The target is a DUF2267 domain-containing protein from Rubrobacteraceae.

Target sequence: MQYEEFIDRVQQRAGLDSFSEAEETTQAVLTTLGEYLVGGEGLDLASQLPQGLAEHLRREPPDRPMIYSFPDFLQEIGEREGVNTDEASAHAHAVVSVLQEAVSEGEMDDVRRQFPSEFDPLFD

Starting nanobody, numbered sequentially along the chain: QVQLQESGGGLVQAGGSLRLSCAASGNVSSIRQMGWYRQAPGKEREFVAGIATYGTQYADSVKGRFTISRDNAKNTVYLQMNSLKPEDTAVYYCAATRRLSWSTYWGQGTQVTVSS

Backbone model:
């Protein structure tokens, strides 16, 4: 999937007014997702994405949460975007739904395995 | 900017108990999560337990034996370690993570030695 098609699908699914807003939303969600990934899973996921998206999934090694909390994950996205948690939830679901179409099923299974069941709504 | 001071380590026989404490000082409002890691000689530092306002998490190897708790008034976390095994022998490090950046502050560590 090419960069522009990814962003167009995010814009449609999140109900965003512009391509630029969809880029910001995509960056906020992918950056936050990458902070929760360990064991090189962020790099593996990035290898299946176009340049401009892949770079958001690269993270420096020491920065990750000790405790995975879905409300905290959404709050971090909302703080990055400047939106409330309900909007952040919708944006996260939109971006992850497009991500699942852009990468292999095997890679998405590996990503889902990193998260407790509390995060299942993110991948539905 | 944040200082962490561990205490409560020592020598204990297998099956015994210890309680570790970690007092945080400095800019404590920046702390989002607190917890414990451990490192045995020649091994990588591994997660033991973590606590935040929204819950706790444990490594599988310590579930049911270790309990993390927090005293918010004292900015202190505790690790109650029961049914200790020789495999629990390590330096135990307190850790605190910051809001939004997940940067980690580390204590100097406290030695726990479990003899058979």
């Amino acid at each position: 999937m090419q960069y522009e098609e990814f962003i167009d699908r995010v814009q449609q699914r999140a109900g965003l007014d512009s391509f630029s807003e969809a880029e910001e939303t995509t960056q906020a969600v992918l950056t936050t997702l990458g902070e929760y990934l360990v064991g090189g899973e962020g790099l593996d996921l990035a290898s299946q994405l176009p340049q401009g998206l892949a770079e958001h999934l690269r993270r420096e090694p020491p920065d990750r949460p000790m405790i995975y909390s879905f409300p905290d994950f959404l709050q971090e996205i909302g703080e990055r975007e400047g939106v409330n948690t309900d909007e952040a939830s919708a944006h996260a679901h939109a971006v992850v739904s497009v991500l699942q179409e852009a990468v292999s099923e095997g890679e998405m299974d590996d990503v889902r395995r990193q998260f407790p069941s509390e995060f299942d709504p993110l991948f539905d | 900017q944040v200082q962490l001071q561990e205490s409560g380590g020592g020598l204990v026989q297998a099956g015994g108990s210890l309680r570790l404490s970690c007092a945080a000082s400095g800019n404590v409002s920046s702390i989002r999560q607190m917890g414990w890691y451990r490192q045995a000689p020649g091994k990588e530092r591994e997660f033991v337990a973590g606590i935040a306002t929204y819950g706790t998490q444990y490594a599988d190897s310590v579930k049911g034996r270790f309990t993390i708790s927090r005293d918010n008034a004292k900015n202190t976390v505790y690790l109650q370690m029961n049914s200790l095994k020789p495999e629990d022998t390590a330096v135990y490090y307190c850790a605190a993570t910051r809001r939004l950046s997940w940067s980690t502050y580390w204590g100097q560590g406290t030695q726990v030695t479990v003899s058979s």

All structures and outcomes here come from computational predictions of the interface, not from measurement.

The first variant swaps tyrosine 54 to proline, glycine 55 to isoleucine and glutamine 57 to methionine in the binder's CDR2 loop, and in a word its predicted binding is worse. Neither it nor the starting design docks convincingly, so contacts cannot explain the difference.

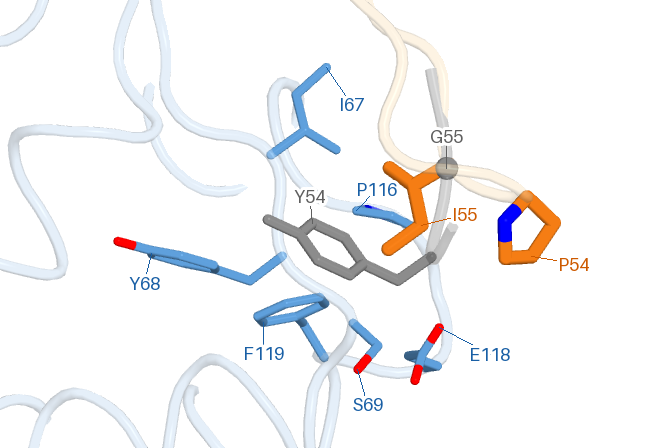
Overlay of glycine 55 to isoleucine and tyrosine 54 to proline near target Ile67, Tyr68 and Ser69, with old side chains gray, new ones orange and target residues blue. These views use one predicted model apiece and draw its polar contacts as dashes; the text follows the consensus of the predictions, so the two can differ.

If threonine 53 is swapped to asparagine in CDR2, binding is expected to go down. One small polar side chain replaces another, and the binder's placement stays too uncertain to suggest a reason. The starting design remains the incumbent.

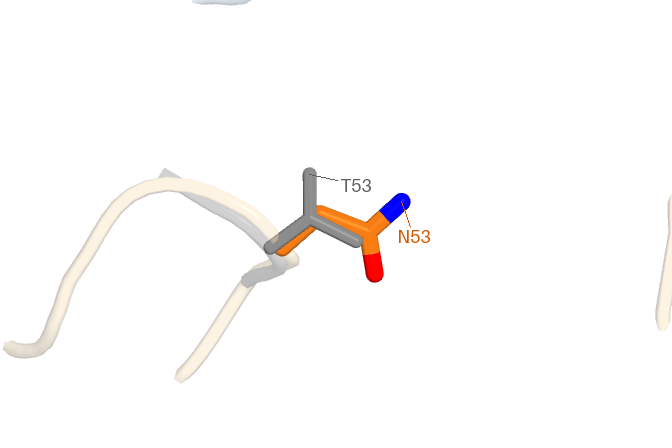
Overlay of threonine 53 to asparagine, with no target residue near enough to draw.

Relative to the incumbent, the variant with glycine 50 to aspartate in CDR2 and serine 101 to histidine in CDR3 is predicted to bind worse. Both swaps add bulk and one adds negative charge, but no dependable interface emerges to interpret.

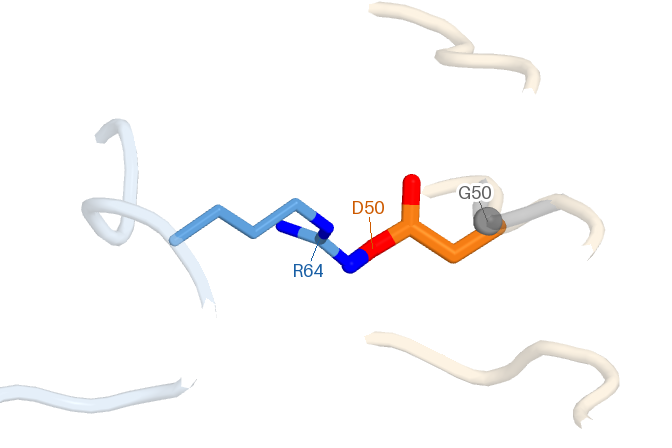
Overlay of glycine 50 to aspartate near target Arg64.

Taken on its own, glycine 55 to leucine appears to disfavor binding in the model. A branched hydrocarbon at this CDR2 position leaves the docking unresolved, and the swap is dropped.

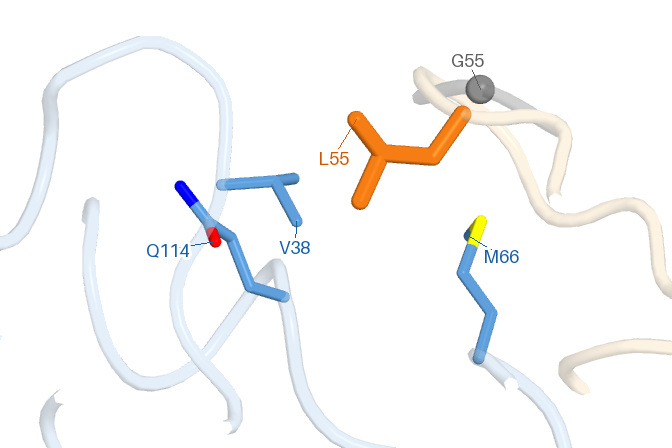
Overlay of glycine 55 to leucine near target Val38, Met66 and Gln114.

For glycine 55 to serine, the computed verdict is strongly affinity-enhancing. The binder now takes up a well-defined position, with its Ser55 against target Ser69. Since leucine does not help here, a small polar side chain plausibly suits this small polar neighbor, and it may also steady a loop that glycine leaves flexible. This variant becomes the incumbent.

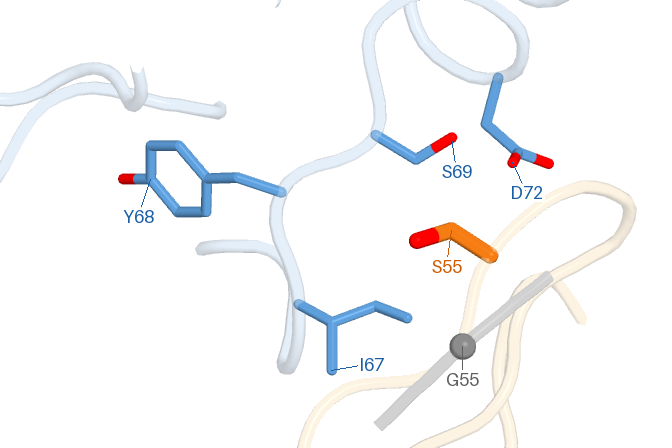
Glycine 55 to serine beside target Ile67, Tyr68, Ser69 and Asp72.

With serine 101 to asparagine and tryptophan 102 to glutamate in CDR3, predicted affinity roughly matches the incumbent's. Binder Trp102 hydrogen-bonds to target Glu35 and lies along target Asp63, Arg64 and Pro65, whereas glutamate only grazes that loop. Binder Arg99 also loses its salt bridge to target Glu79. New packing may compensate: binder Asn101 meets target Glu35 and Pro61, and binder Leu100 meets target Tyr36. Neither swap is kept.

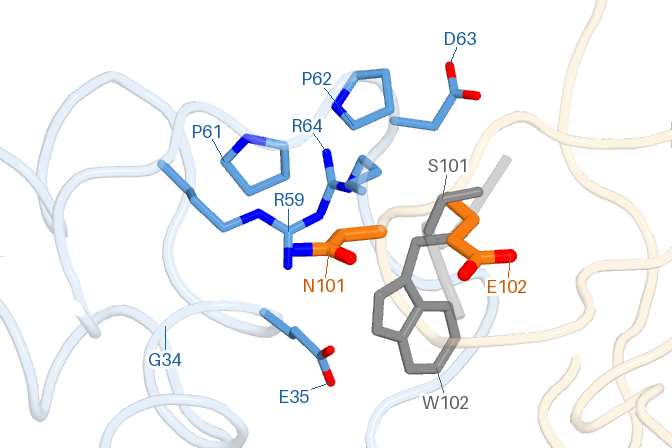
Tryptophan 102 to glutamate and serine 101 to asparagine near target Glu35, Pro61 and Asp63.

Summed up briefly, the prediction for arginine 32 to lysine in CDR1, with alanine 52 to isoleucine and threonine 56 to serine in CDR2, is far worse. In the incumbent, Arg32 forms a salt bridge with target Glu76, while Ala52 rests on target Ile67 and Thr56 brushes it. The variant no longer docks reliably. Isoleucine may crowd the alanine's niche, or lysine may pair less well, but the swaps cannot be separated.

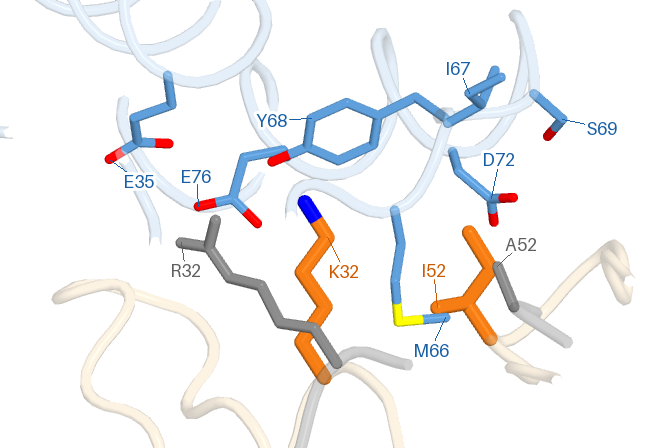
Arginine 32 to lysine and alanine 52 to isoleucine near target Ile67 and Glu76.

If glutamine 33 to isoleucine in CDR1 and tryptophan 102 to valine in CDR3 are applied, predicted binding falls. Isoleucine cannot reproduce the glutamine's hydrogen bonds to the backbone of target Met66 and Ile67, and instead leans on target Arg64 and Tyr68. Valine retains only the packing against target Glu35. The binder shifts, its Tyr37 and Ala52 leaving target Met66 and Ile67, and new contacts with target Pro65 and Gln75 apparently do not repay the loss.

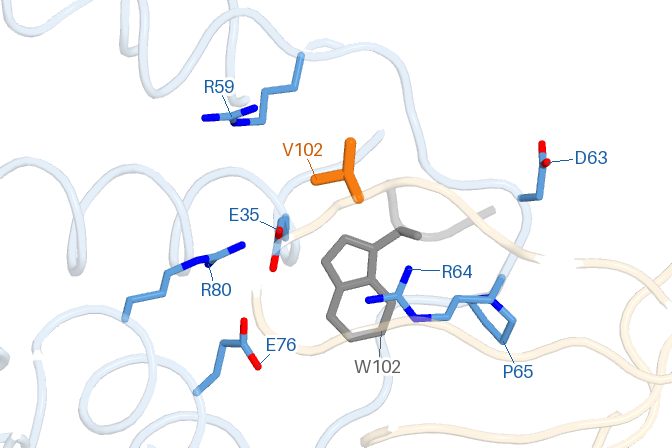
Tryptophan 102 to valine near target Glu35, Asp63, Arg64 and Pro65.

Compared with the incumbent, leucine 100 to glycine with serine 101 to leucine gives better predicted binding. In CDR3, Leu100 has no consistent partner and Ser101 scarcely reaches target Asp63. The new Leu101 lies against target Arg59, Pro61 and Pro62, whose proline rings offer nonpolar surface. Gly100 just skims target Glu35 but may let the loop settle: binder Trp102 gains a hydrogen bond to that residue's backbone and contact with target Tyr36. Binder Arg99 adds a salt bridge to target Glu76, though binder Thr53 loses a hydrogen bond to target Asp72. Both swaps are carried forward.

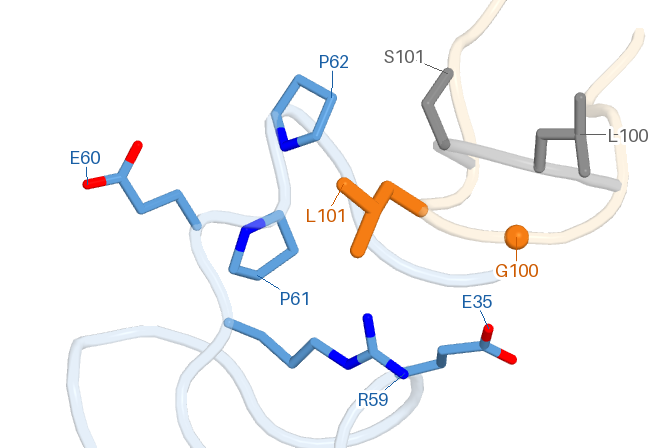
Overlay of serine 101 to leucine and leucine 100 to glycine near target Glu35, Arg59, Pro61 and Pro62.

Taken together, threonine 53 to asparagine, arginine 99 to lysine and threonine 104 to asparagine appear to favor modelled binding. In CDR2, Asn53 keeps its backbone hydrogen bond to target Asp72, and both it and binder Tyr54 gain bonds to target Gln75, whose amide can donate and accept. In CDR3, Lys99 keeps the bridge to target Glu76, loses that to Glu79 and sits near the like charge of target Arg80. Binder Asn104 gives up the threonine's bonds to target Asp63. The new CDR2 bonds may outweigh these costs, although Asn53 alone is unfavorable in the poorly docked starting design. All three swaps join the incumbent.

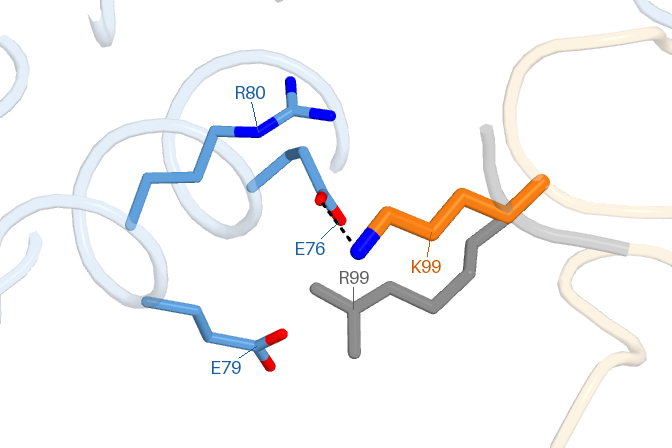
Arginine 99 to lysine beside target Glu76, Glu79 and Arg80.

For alanine 52 to glutamate, glutamine 57 to tyrosine and tryptophan 102 to arginine, the computed verdict is sharply affinity-reducing. Binder Ala52 and Gln57 both rest on target Ile67, and binder Trp102 spans target Tyr36 and the nearby loop. After the swaps no credible docking remains, perhaps because charge and bulk disrupt these closely packed patches.

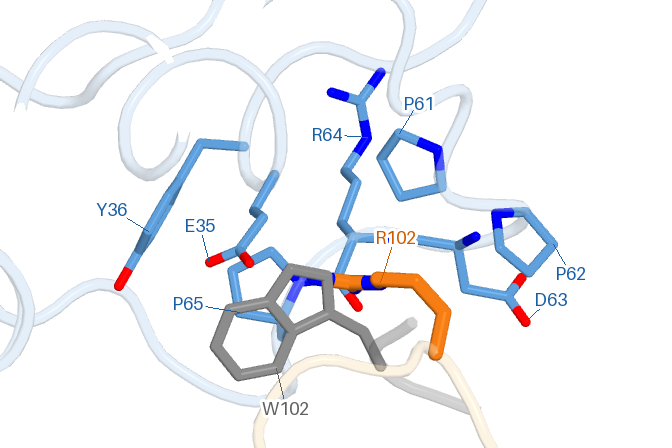
Overlay of tryptophan 102 to arginine near target Glu35, Tyr36, Arg64 and Pro65.

With serine 55 to glycine and leucine 101 to glutamate, predicted affinity drops far below the incumbent's, and the binder's placement becomes uncertain. Glycine removes the hydroxyl that by now hydrogen-bonds to target Ser69, while glutamate puts a charge where leucine covers target Pro62. Either could contribute.

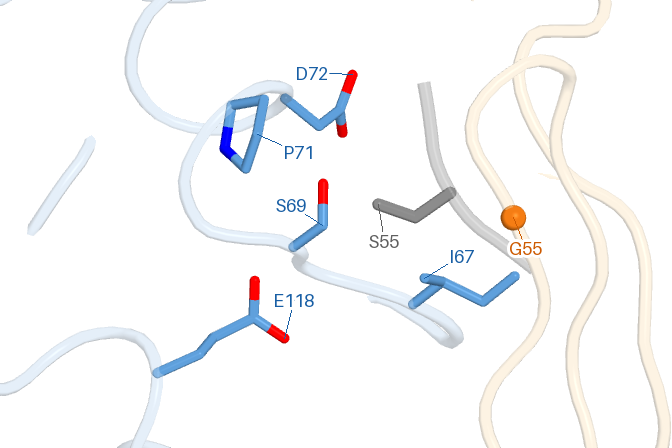
Serine 55 to glycine near target Ser69, Pro71 and Asp72.

In short, glutamine 33 to histidine, glycine 35 to alanine and serine 55 to threonine make predicted binding far worse. No clear binding mode survives. Histidine may miss the glutamine's bonds to the target backbone, and the added methyl groups may crowd target Met66 and Ser69. Threonine keeps a hydroxyl, but that is not enough in this combination.

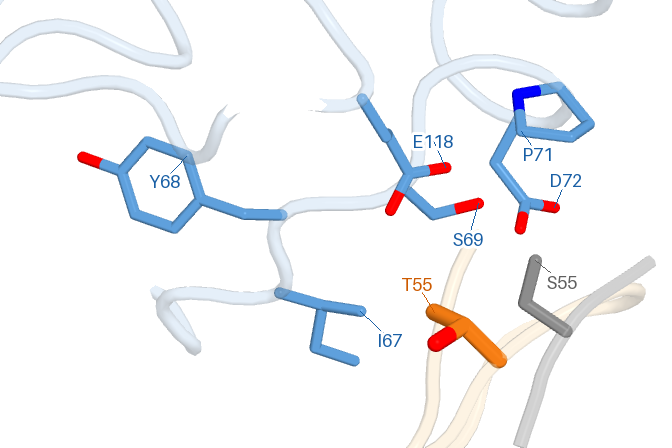
Serine 55 to threonine near target Ile67, Ser69 and Asp72.

If glycine 50 is swapped to phenylalanine, binding is expected to fall steeply. This CDR2 glycine only brushes target Met66 and Ile67, and with the ring in place the binder loses its defined position. The likely cause is crowding, since binder framework residues Tyr37 and Phe47 already cover this patch.

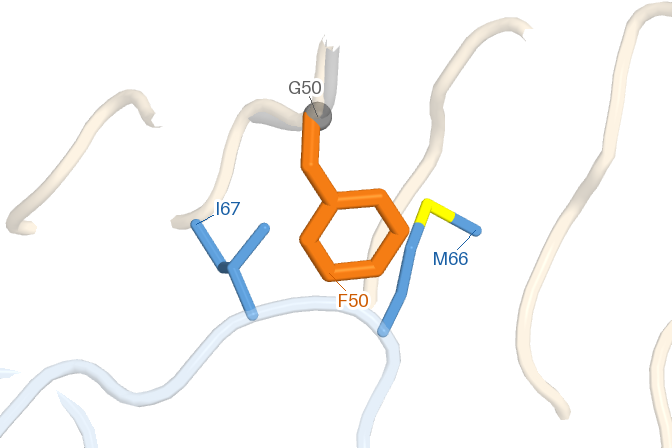
Overlay of glycine 50 to phenylalanine beside target Met66 and Ile67.

Relative to the incumbent, the variant with asparagine 53 to aspartate, glycine 100 to leucine and leucine 101 to serine is predicted to bind far worse. Binder Asp53 still bonds to target Gln75 but brings a negative charge close to target Asp72, which probably repels it. In CDR3, Leu100 makes only glancing contacts, Ser101 forfeits the packing on target Pro62, and Trp102 loses its bond to the backbone of target Glu35.

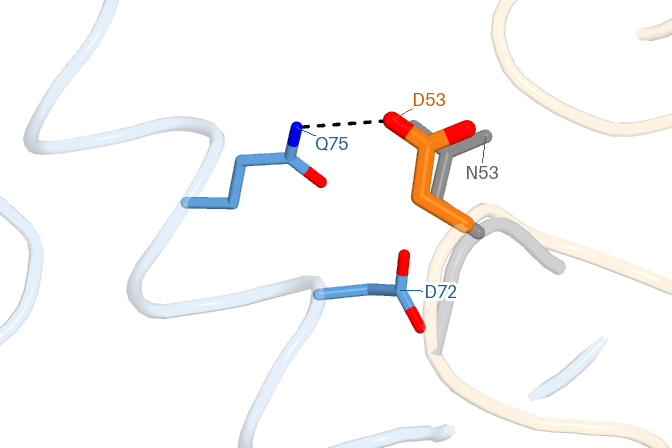
Asparagine 53 to aspartate beside target Asp72 and Gln75.

Taken as a set, tyrosine 54 to arginine, alanine 95 to arginine and asparagine 104 to histidine appear to disfavor modelled binding. Binder Arg54 preserves the tyrosine's contacts with target Pro71, Asp72 and Gln75. In CDR3, Arg95 gains packing on target Met66 and a salt bridge to target Asp63, while position 104 stays peripheral. The contacts do not explain the decline.

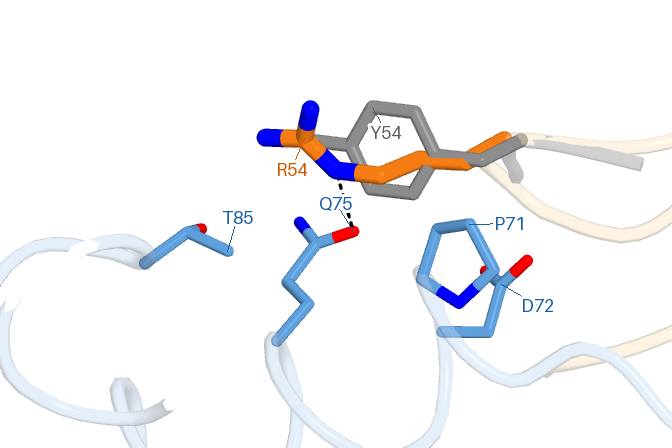
Tyrosine 54 to arginine beside target Pro71, Asp72 and Gln75.

For serine 55 to glycine, lysine 99 to arginine and glycine 100 to leucine, the computed verdict is heavily affinity-reducing, and the docking becomes unreliable. Binder Arg99 and Leu100 both occur in an earlier, well-docked incumbent, so suspicion falls on the lost bond to target Ser69, though this variant does not isolate it.

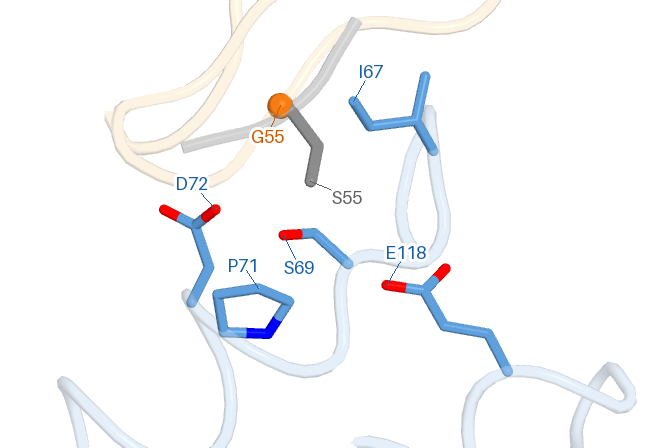
Overlay of serine 55 to glycine near target Ile67, Ser69 and Asp72.

With glycine 35 to arginine in CDR1, predicted affinity is far lower than the incumbent's. The glycine lies at the edge of target Met66, and the variant finds no settled position. A long, charged side chain probably has no room beside this nonpolar residue.

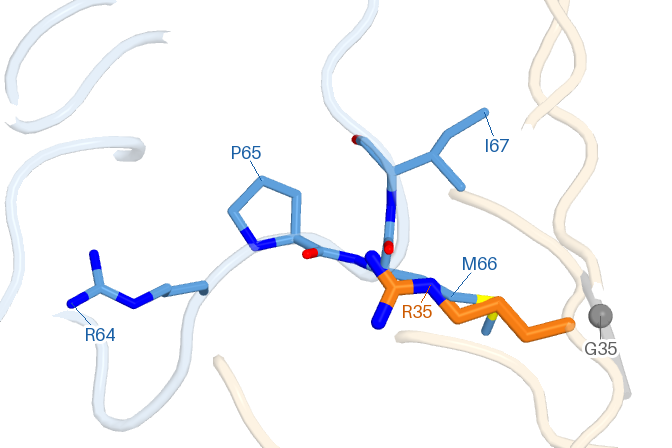
Overlay of glycine 35 to arginine near target Arg64, Pro65, Met66 and Ile67.

The best design overall carries threonine 53 to asparagine, glycine 55 to serine, arginine 99 to lysine, leucine 100 to glycine, serine 101 to leucine and threonine 104 to asparagine. Its interface is confidently modelled, and its predicted binding is far better than the starting design's.

Final sequence: QVQLQESGGGLVQAGGSLRLSCAASGNVSSIRQMGWYRQAPGKEREFVAGIANYSTQYADSVKGRFTISRDNAKNTVYLQMNSLKPEDTAVYYCAATRKGLWSNYWGQGTQVTVSS

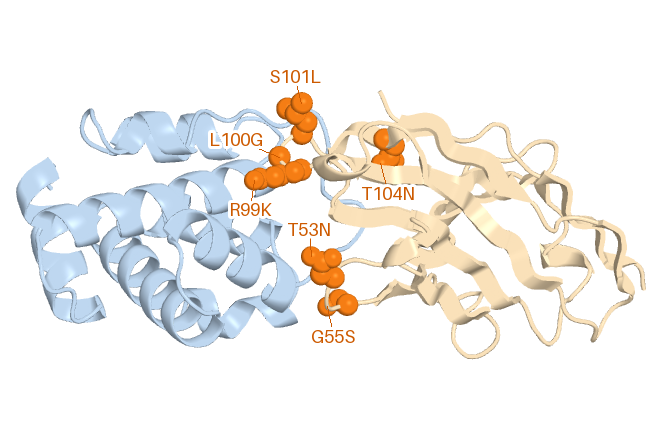
The final complex, with the target pale blue, the binder pale orange and side chains that differ from the start as orange spheres.

The predictions favor a binder that surrounds target Met66 and Ile67 with Tyr37, Phe47, Ala52, Gln57 and Thr97, while its Gln33 amide bonds to their backbone. In CDR2 they favor uncharged hydrogen-bonding side chains: above all a small serine at 55 for target Ser69, the only gain traced to a single swap, then Asn53 and Tyr54 for target Asp72 and Gln75. Positive side chains at binder positions 32 and 99 pair with target Glu76. In CDR3, a flexible Gly100, a nonpolar Leu101 and the broad ring of Trp102 suit the surface from target Glu35 and Tyr36 to the proline-rich loop, although one variant holds level without the tryptophan.

The predictions disfavor bulk at binder positions 35 and 50, where light contact does not appear to mean spare room, and glycine or a large hydrophobe at 55. Less certainly, because the evidence comes from combined swaps, they also argue against enlarging binder Ala52, replacing Gln33, or placing an acid at 53 or 101.